Interviewer: A phenylalanine sits where the target's last strand gives way to its tail. What is this protein, and what are we pairing with it?

Designer: It is a single-stranded DNA-binding protein from Sphingobacteriaceae, possibly one domain of it, paired with a nanobody. All structures and outcomes here are computational predictions, not experimental measurements.

Interviewer: The target reads: MYSNTGLNKVILVGYITREPRLHTYKDNSQQLVFTITTNEIIRSNNGEIEHTENHHIKIDTNHSALKHITLKKGDMVYVQGKLQTTAHIDEQHIKRYKTEVVANAIEFFKSSLPESLVQDIPQ

The starting nanobody, numbered sequentially along its chain, reads: QVQLVESGGGLVQPGGRLRLSCAASGFNFLVAVMQWYRQSPGTERELVAAIQTIFGKIDYGDSVKGRFTISRDNAKTTVYLEMNSLKPEDTATYYCSADDSRGQYWGRGTQVTVSS

Predicted starting complex, target first:
Amino acid sequence: MYSNTGLNKVILVGYITREPRLHTYKDNSQQLVFTITTNEIIRSNNGEIEHTENHHIKIDTNHSALKHITLKKGDMVYVQGKLQTTAHIDEQHIKRYKTEVVANAIEFFKSSLPESLVQDIPQ
Amino acid sequence: QVQLVESGGGLVQPGGRLRLSCAASGFNFLVAVMQWYRQSPGTERELVAAIQTIFGKIDYGDSVKGRFTISRDNAKTTVYLEMNSLKPEDTATYYCSADDSRGQYWGRGTQVTVSS
Repeated sequence: MYSNTGLNKVILVGYITREPRLHTYKDNSQQLVFTITTNEIIRSNNGEIEHTENHHIKIDTNHSALKHITLKKGDMVYVQGKLQTTAHIDEQHIKRYKTEVVANAIEFFKSSLPESLVQDIPQ
Repeated sequence: QVQLVESGGGLVQPGGRLRLSCAASGFNFLVAVMQWYRQSPGTERELVAAIQTIFGKIDYGDSVKGRFTISRDNAKTTVYLEMNSLKPEDTATYYCSADDSRGQYWGRGTQVTVSS
């Protein structure tokens, strides 16, 4: 038995922007797949620009991180996992790469401060 | 399973300073809003300050604005309350609280007494 010789860790906080779906593989294993979108401001010599990034998340449906949670489009979540890049040959015989996050922890993210400190905001 | 342990309370003269600490464990600190509350005997528990841990969004109760500073150390999963220009009316038990999507959790409290 050997130890790992590297570190592969990703932490994301963002919104689920596509409805989570089940994906069934040929061996009948199932994963939950969804997309998290992160938004950031990138500063440069010429000012600030917004950057959004879409992250493809997958997690085995029997993983303990999914116990007692249901994910939907619009949820703000914290995801911890690792990067996994796979390759396939497309219809034009070109090697294509897909980078995904294999999640091992998913939690809802609390973004609001307590009501007693928040001024009334018109809706 | 959730633990919030406050420290740093004590007796201090008016105008003095104290720094409270709250060591947190048993939950994901990065998804929570950490809070300080205080309560004097015969009064309702008052929200003093709050911080959203990962992004650092902060707010304060009106009575402590400009005198108290909340901060956190995400690596130590610890939140702090730096209290300056202390007044007798700041005398209370100060409670650390964590609020996440599952609920709100409370520490045992630490006593702060401001008296000449």

Where do they meet?

Designer: That phenylalanine, the target's F109, is surrounded by binder residues V31, Q52, I54 and F55. Nearby target strands supply V13, Y78, E107 and F108, while the tail offers K110, L113 and P114.

Interviewer: What does the first step, D59I in CDR2, do?

Designer: It scores about level with the start, which remains the incumbent. D59 only grazes the target's L113, whereas isoleucine rests against L113 and P114. The added nonpolar contact brings no evident gain.

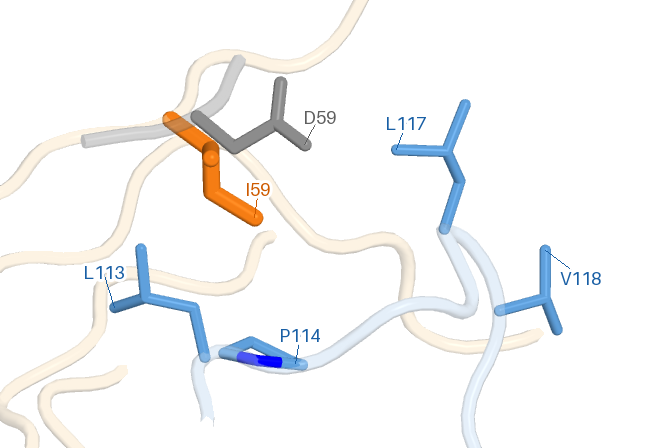
D59I near target L113, P114, L117 and V118, with the old side chain gray, the new one orange and target residues blue. Throughout, dashed lines are the polar contacts of just the one model drawn; some don't hold up in repeat predictions, and the text doesn't count them.

Interviewer: What about L30N/D99E, in CDR1 and CDR3?

Designer: The pair is computed to be favorable and becomes the incumbent. L30 hardly reaches the target's Y78 and F109, but asparagine lies against Y78 and hydrogen-bonds to it. The longer E99 keeps the salt bridge to target K110 and also nestles against it. Binder V31 loses its backbone hydrogen bond to K110, and V33 its contact there. Either swap could account for the gain.

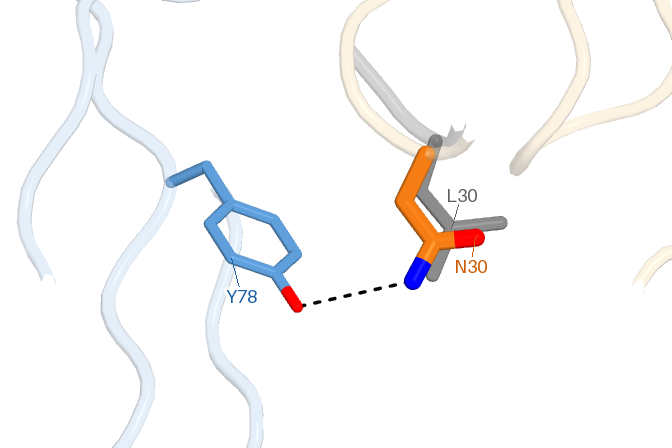
L30N beside target Y78.

Interviewer: And R102I in CDR3?

Designer: It scores below the incumbent. Neither side chain touches the target consistently, so any effect is probably indirect. Binder V33 gains contact with target P114, while Q52 loses a hydrogen bond to the backbone of target S111.

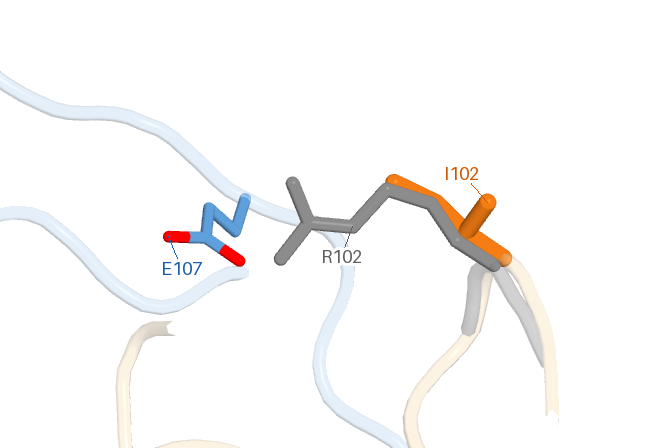
R102I with target E107.

Interviewer: How does the step N30M/V33D fare in CDR1?

Designer: It is expected to reduce affinity sharply, and no reliable binding arrangement emerges. Methionine gives up the amide that bonds to target Y78. Aspartate puts a charge where valine brushes the target's tail, including nonpolar L113 and P114. Either could be responsible.

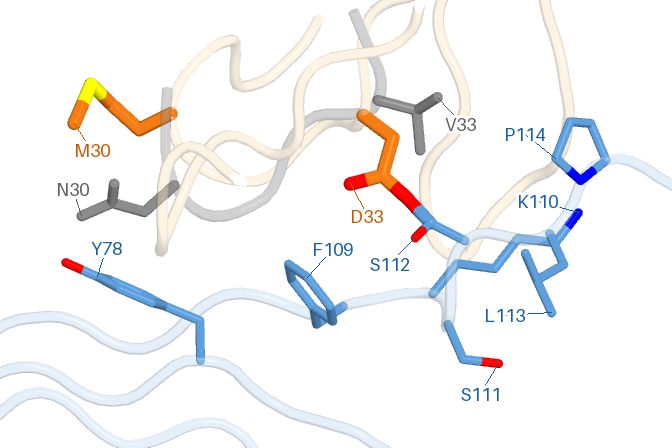
N30M/V33D with target Y78 and F109 through P114.

Interviewer: What happens with A50Y in CDR2?

Designer: It scores above the incumbent and replaces it. Alanine reaches only the target's P114, while tyrosine covers L113 too, plausibly because its broad ring suits this nonpolar stretch. Binder Q52 trades its F109 contact and S111 hydrogen bond for contact with L113. Binder V33 now meets P114, and S101 meets F108.

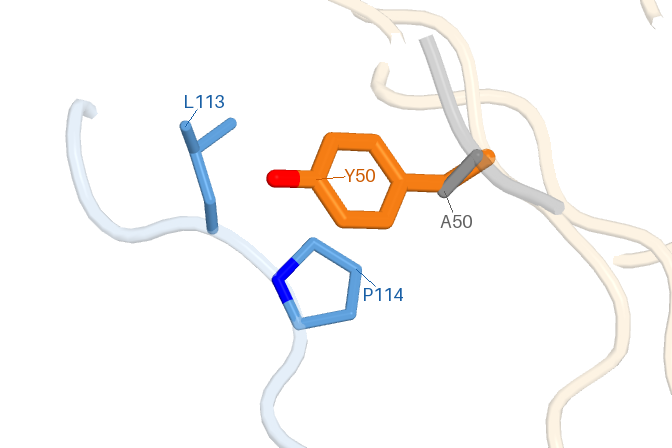
A50Y beside target L113 and P114.

Interviewer: Then D100S in CDR3?

Designer: That is computed to be strongly unfavorable, leaving the nanobody's placement uncertain. D100 barely reaches the target's K110, so direct contact explains little. Its charge may attract that lysine from a distance or help shape the loop.

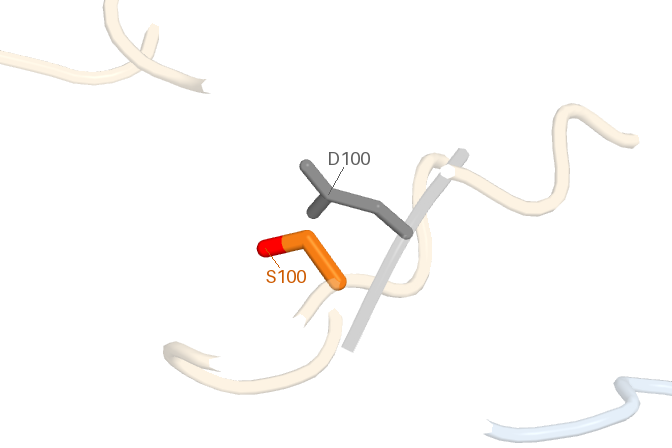
D100S, with no target residue close enough to draw.

Interviewer: What does F55Y do in CDR2?

Designer: It scores far below the incumbent, with no dependable docking. F55 lies against the target's V13 and F109. Tyrosine adds only a hydroxyl, which may find neither room nor a partner in that greasy patch.

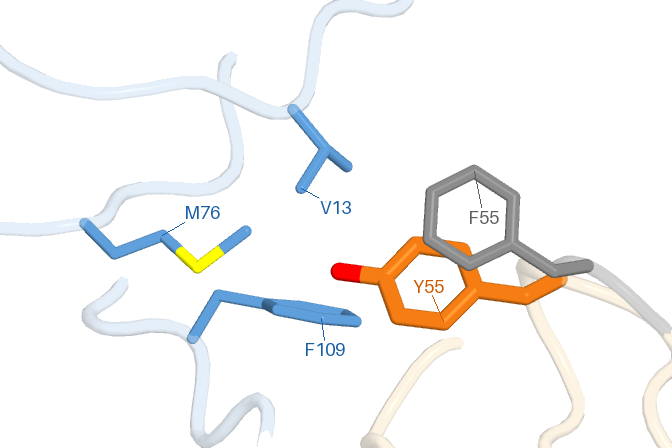
F55Y, overlaid on the earlier pose, with target V13, M76 and F109.

Interviewer: And K57F, in the same loop?

Designer: Affinity is expected to fall steeply, and the complex is no longer modelled convincingly. K57 leans on the target's L113. A ring might seem a good partner for leucine, but lysine's flexible stem can make that contact while keeping its charge in water, which may matter here.

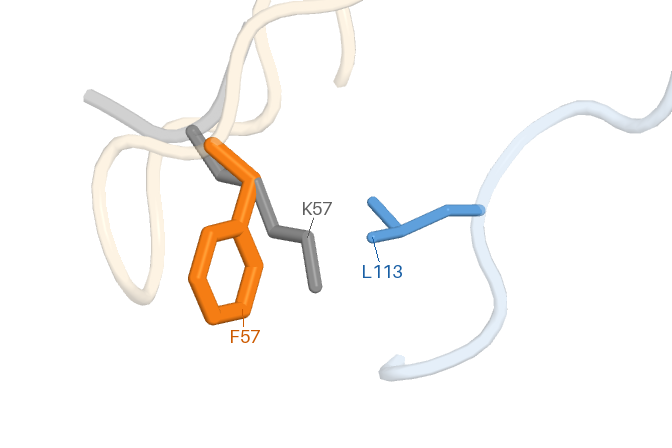
K57F, overlaid on the earlier pose, with target L113.

Interviewer: What about I54T, also in CDR2?

Designer: It is computed to be very unfavorable and yields no trustworthy pose. I54 touches the target's Y78 and F109. Threonine keeps the branching but is smaller and polar, so it probably fits those rings less well.

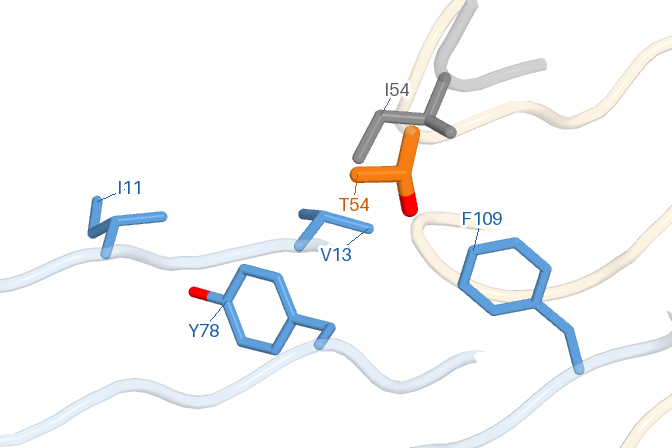
I54T with target I11, V13, Y78 and F109.

Interviewer: How does the step Y50A/S101R turn out?

Designer: It scores far below the incumbent. Alanine keeps target P114 but loses L113. Arginine retains serine's contact with target F108, yet brings positive charge near target K72. Binder V31 regains its backbone bond to K110, while N28 loses a hydrogen bond to E107, among other shifts. Undoing the earlier tyrosine gain probably costs something, and repulsion may add to it.

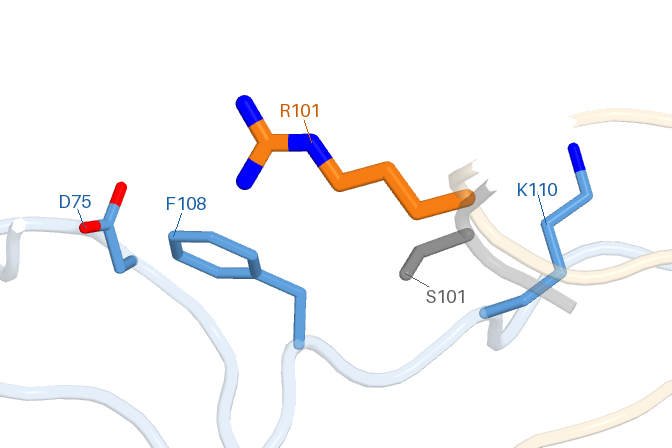
S101R with target D75, F108 and K110.

Interviewer: What about V31L in CDR1?

Designer: It is expected to reduce affinity greatly, and the predicted docking becomes unreliable. V31 sits against the target's Y78 and F109. Leucine is also nonpolar, but longer and differently branched, which suggests a tight space.

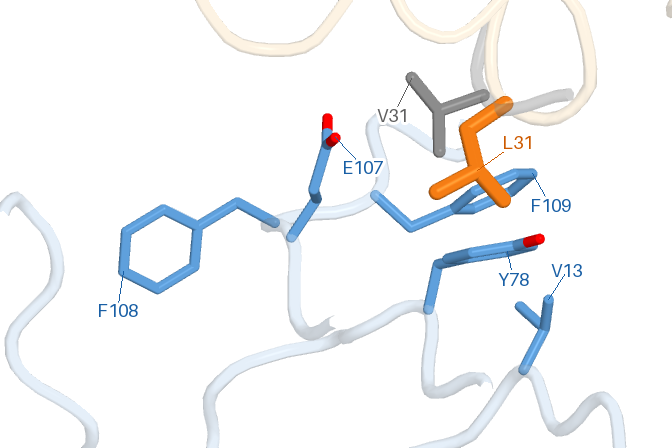
V31L, overlaid on the earlier pose, with target V13, Y78 and E107 through F109.

Interviewer: And N30W/Y50F?

Designer: Together they score far below the incumbent, without a credible bound arrangement. Tryptophan replaces the small amide at target Y78 with a bulky ring, and phenylalanine removes the hydroxyl from the residue covering L113 and P114. Their effects cannot be separated.

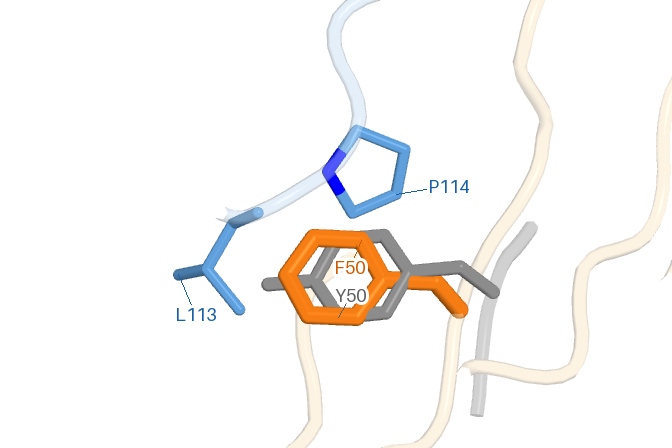
Y50F beside target L113 and P114.

Interviewer: What does S101L do in CDR3?

Designer: It is computed to be heavily unfavorable, and the binding mode is unresolved. Serine touches the target's F108, and leucine may crowd that spot. The arginine variant also fits a preference for something small, though it carries another swap.

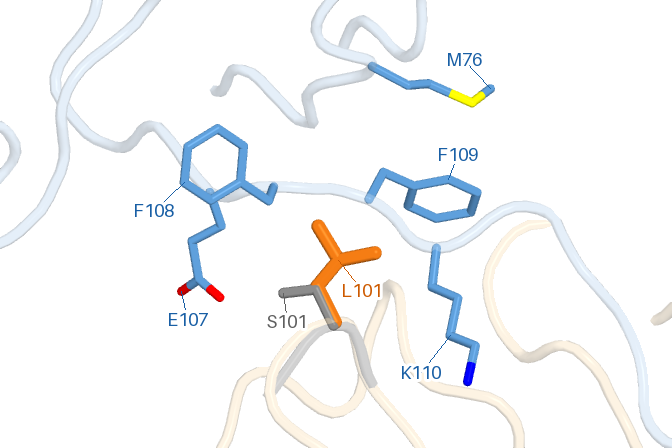
S101L, overlaid on the earlier pose, with target M76 and E107 through K110.

Interviewer: How about T53V in CDR2?

Designer: It is expected to enhance affinity and becomes the incumbent. Neither residue makes lasting contact with the target, so contacts don't explain this. Exchanging a hydroxyl for a methyl might settle the loop carrying I54 and F55.

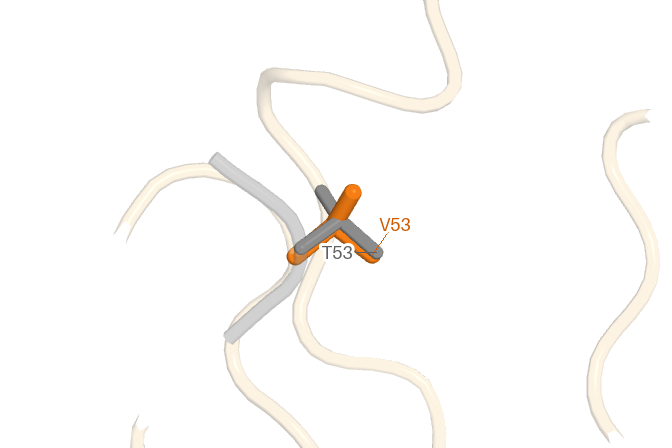
T53V, with no target residue close enough to draw.

Interviewer: What happens with the step Y50K?

Designer: It scores far below the incumbent, with no well-defined placement. By now Y50 spans the target's L113, P114 and L117. Lysine offers a narrow, charged chain where a broad ring apparently fits better.

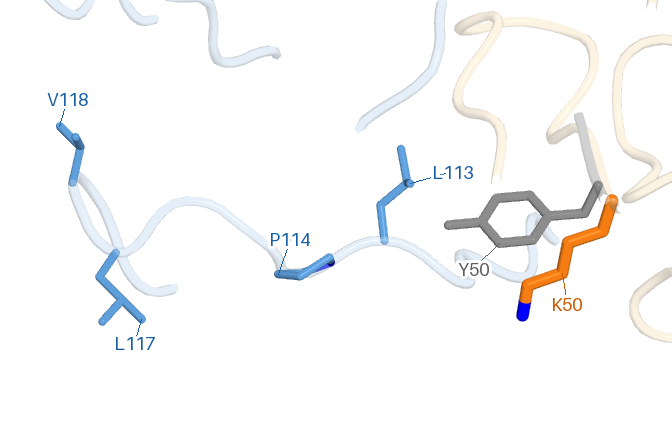
Y50K with target L113, P114, L117 and V118.

Interviewer: And I54F?

Designer: It is computed to be strongly unfavorable. Phenylalanine keeps the target's Y78 and F109 and adds I11 and V13, but the nanobody shifts. Binder N30 loses Y78 entirely and L47 loses P114, although V31 regains its backbone bond to K110 and Q52 meets F109 again. The larger ring seems to gain local contact at the expense of the overall fit.

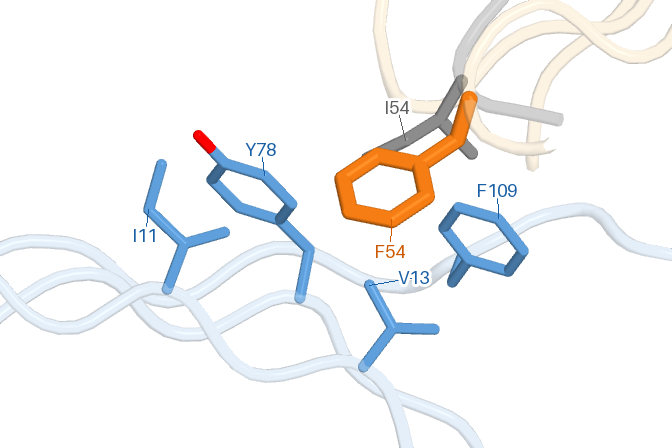
I54F with target I11, V13, Y78 and F109.

Interviewer: Which design comes out best?

Designer: The one carrying L30N/A50Y/T53V/D99E. It scores far above the start, with moderate confidence in its predicted interface.

Its sequence is: QVQLVESGGGLVQPGGRLRLSCAASGFNFNVAVMQWYRQSPGTERELVAYIQVIFGKIDYGDSVKGRFTISRDNAKTTVYLEMNSLKPEDTATYYCSAEDSRGQYWGRGTQVTVSS

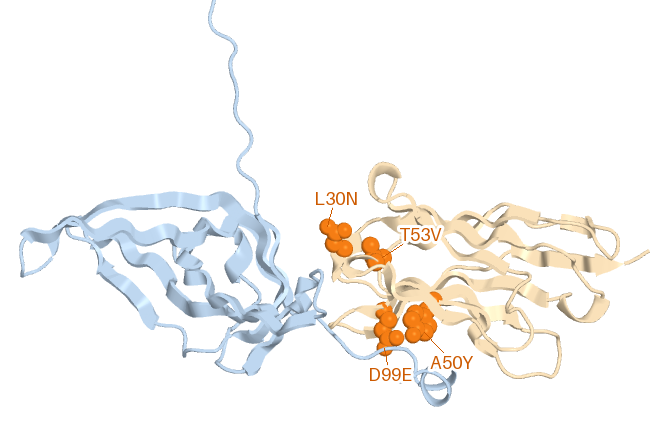
The final complex, with the target pale blue, the binder pale orange and side chains changed from the start as orange spheres.

Interviewer: So what does this target want from a binder?

Designer: The predictions favor closely fitted nonpolar side chains around the target's V13, Y78 and F109, supplied by binder V31, I54 and F55. Along the tail's L113, P114 and L117, they favor the broad ring of Y50, supported by L47 and K57. The polar contacts are N28 to target E107, N30 to Y78 and E99 to K110, though N30 and E99 are supported only as a pair. They also favor a small S101 against target F108, and V53, D100 and R102 despite little direct contact. They disfavor extra bulk at binder positions 31, 54 and 101, hydroxyls at 54 and 55, lysine at 50 and phenylalanine at 57.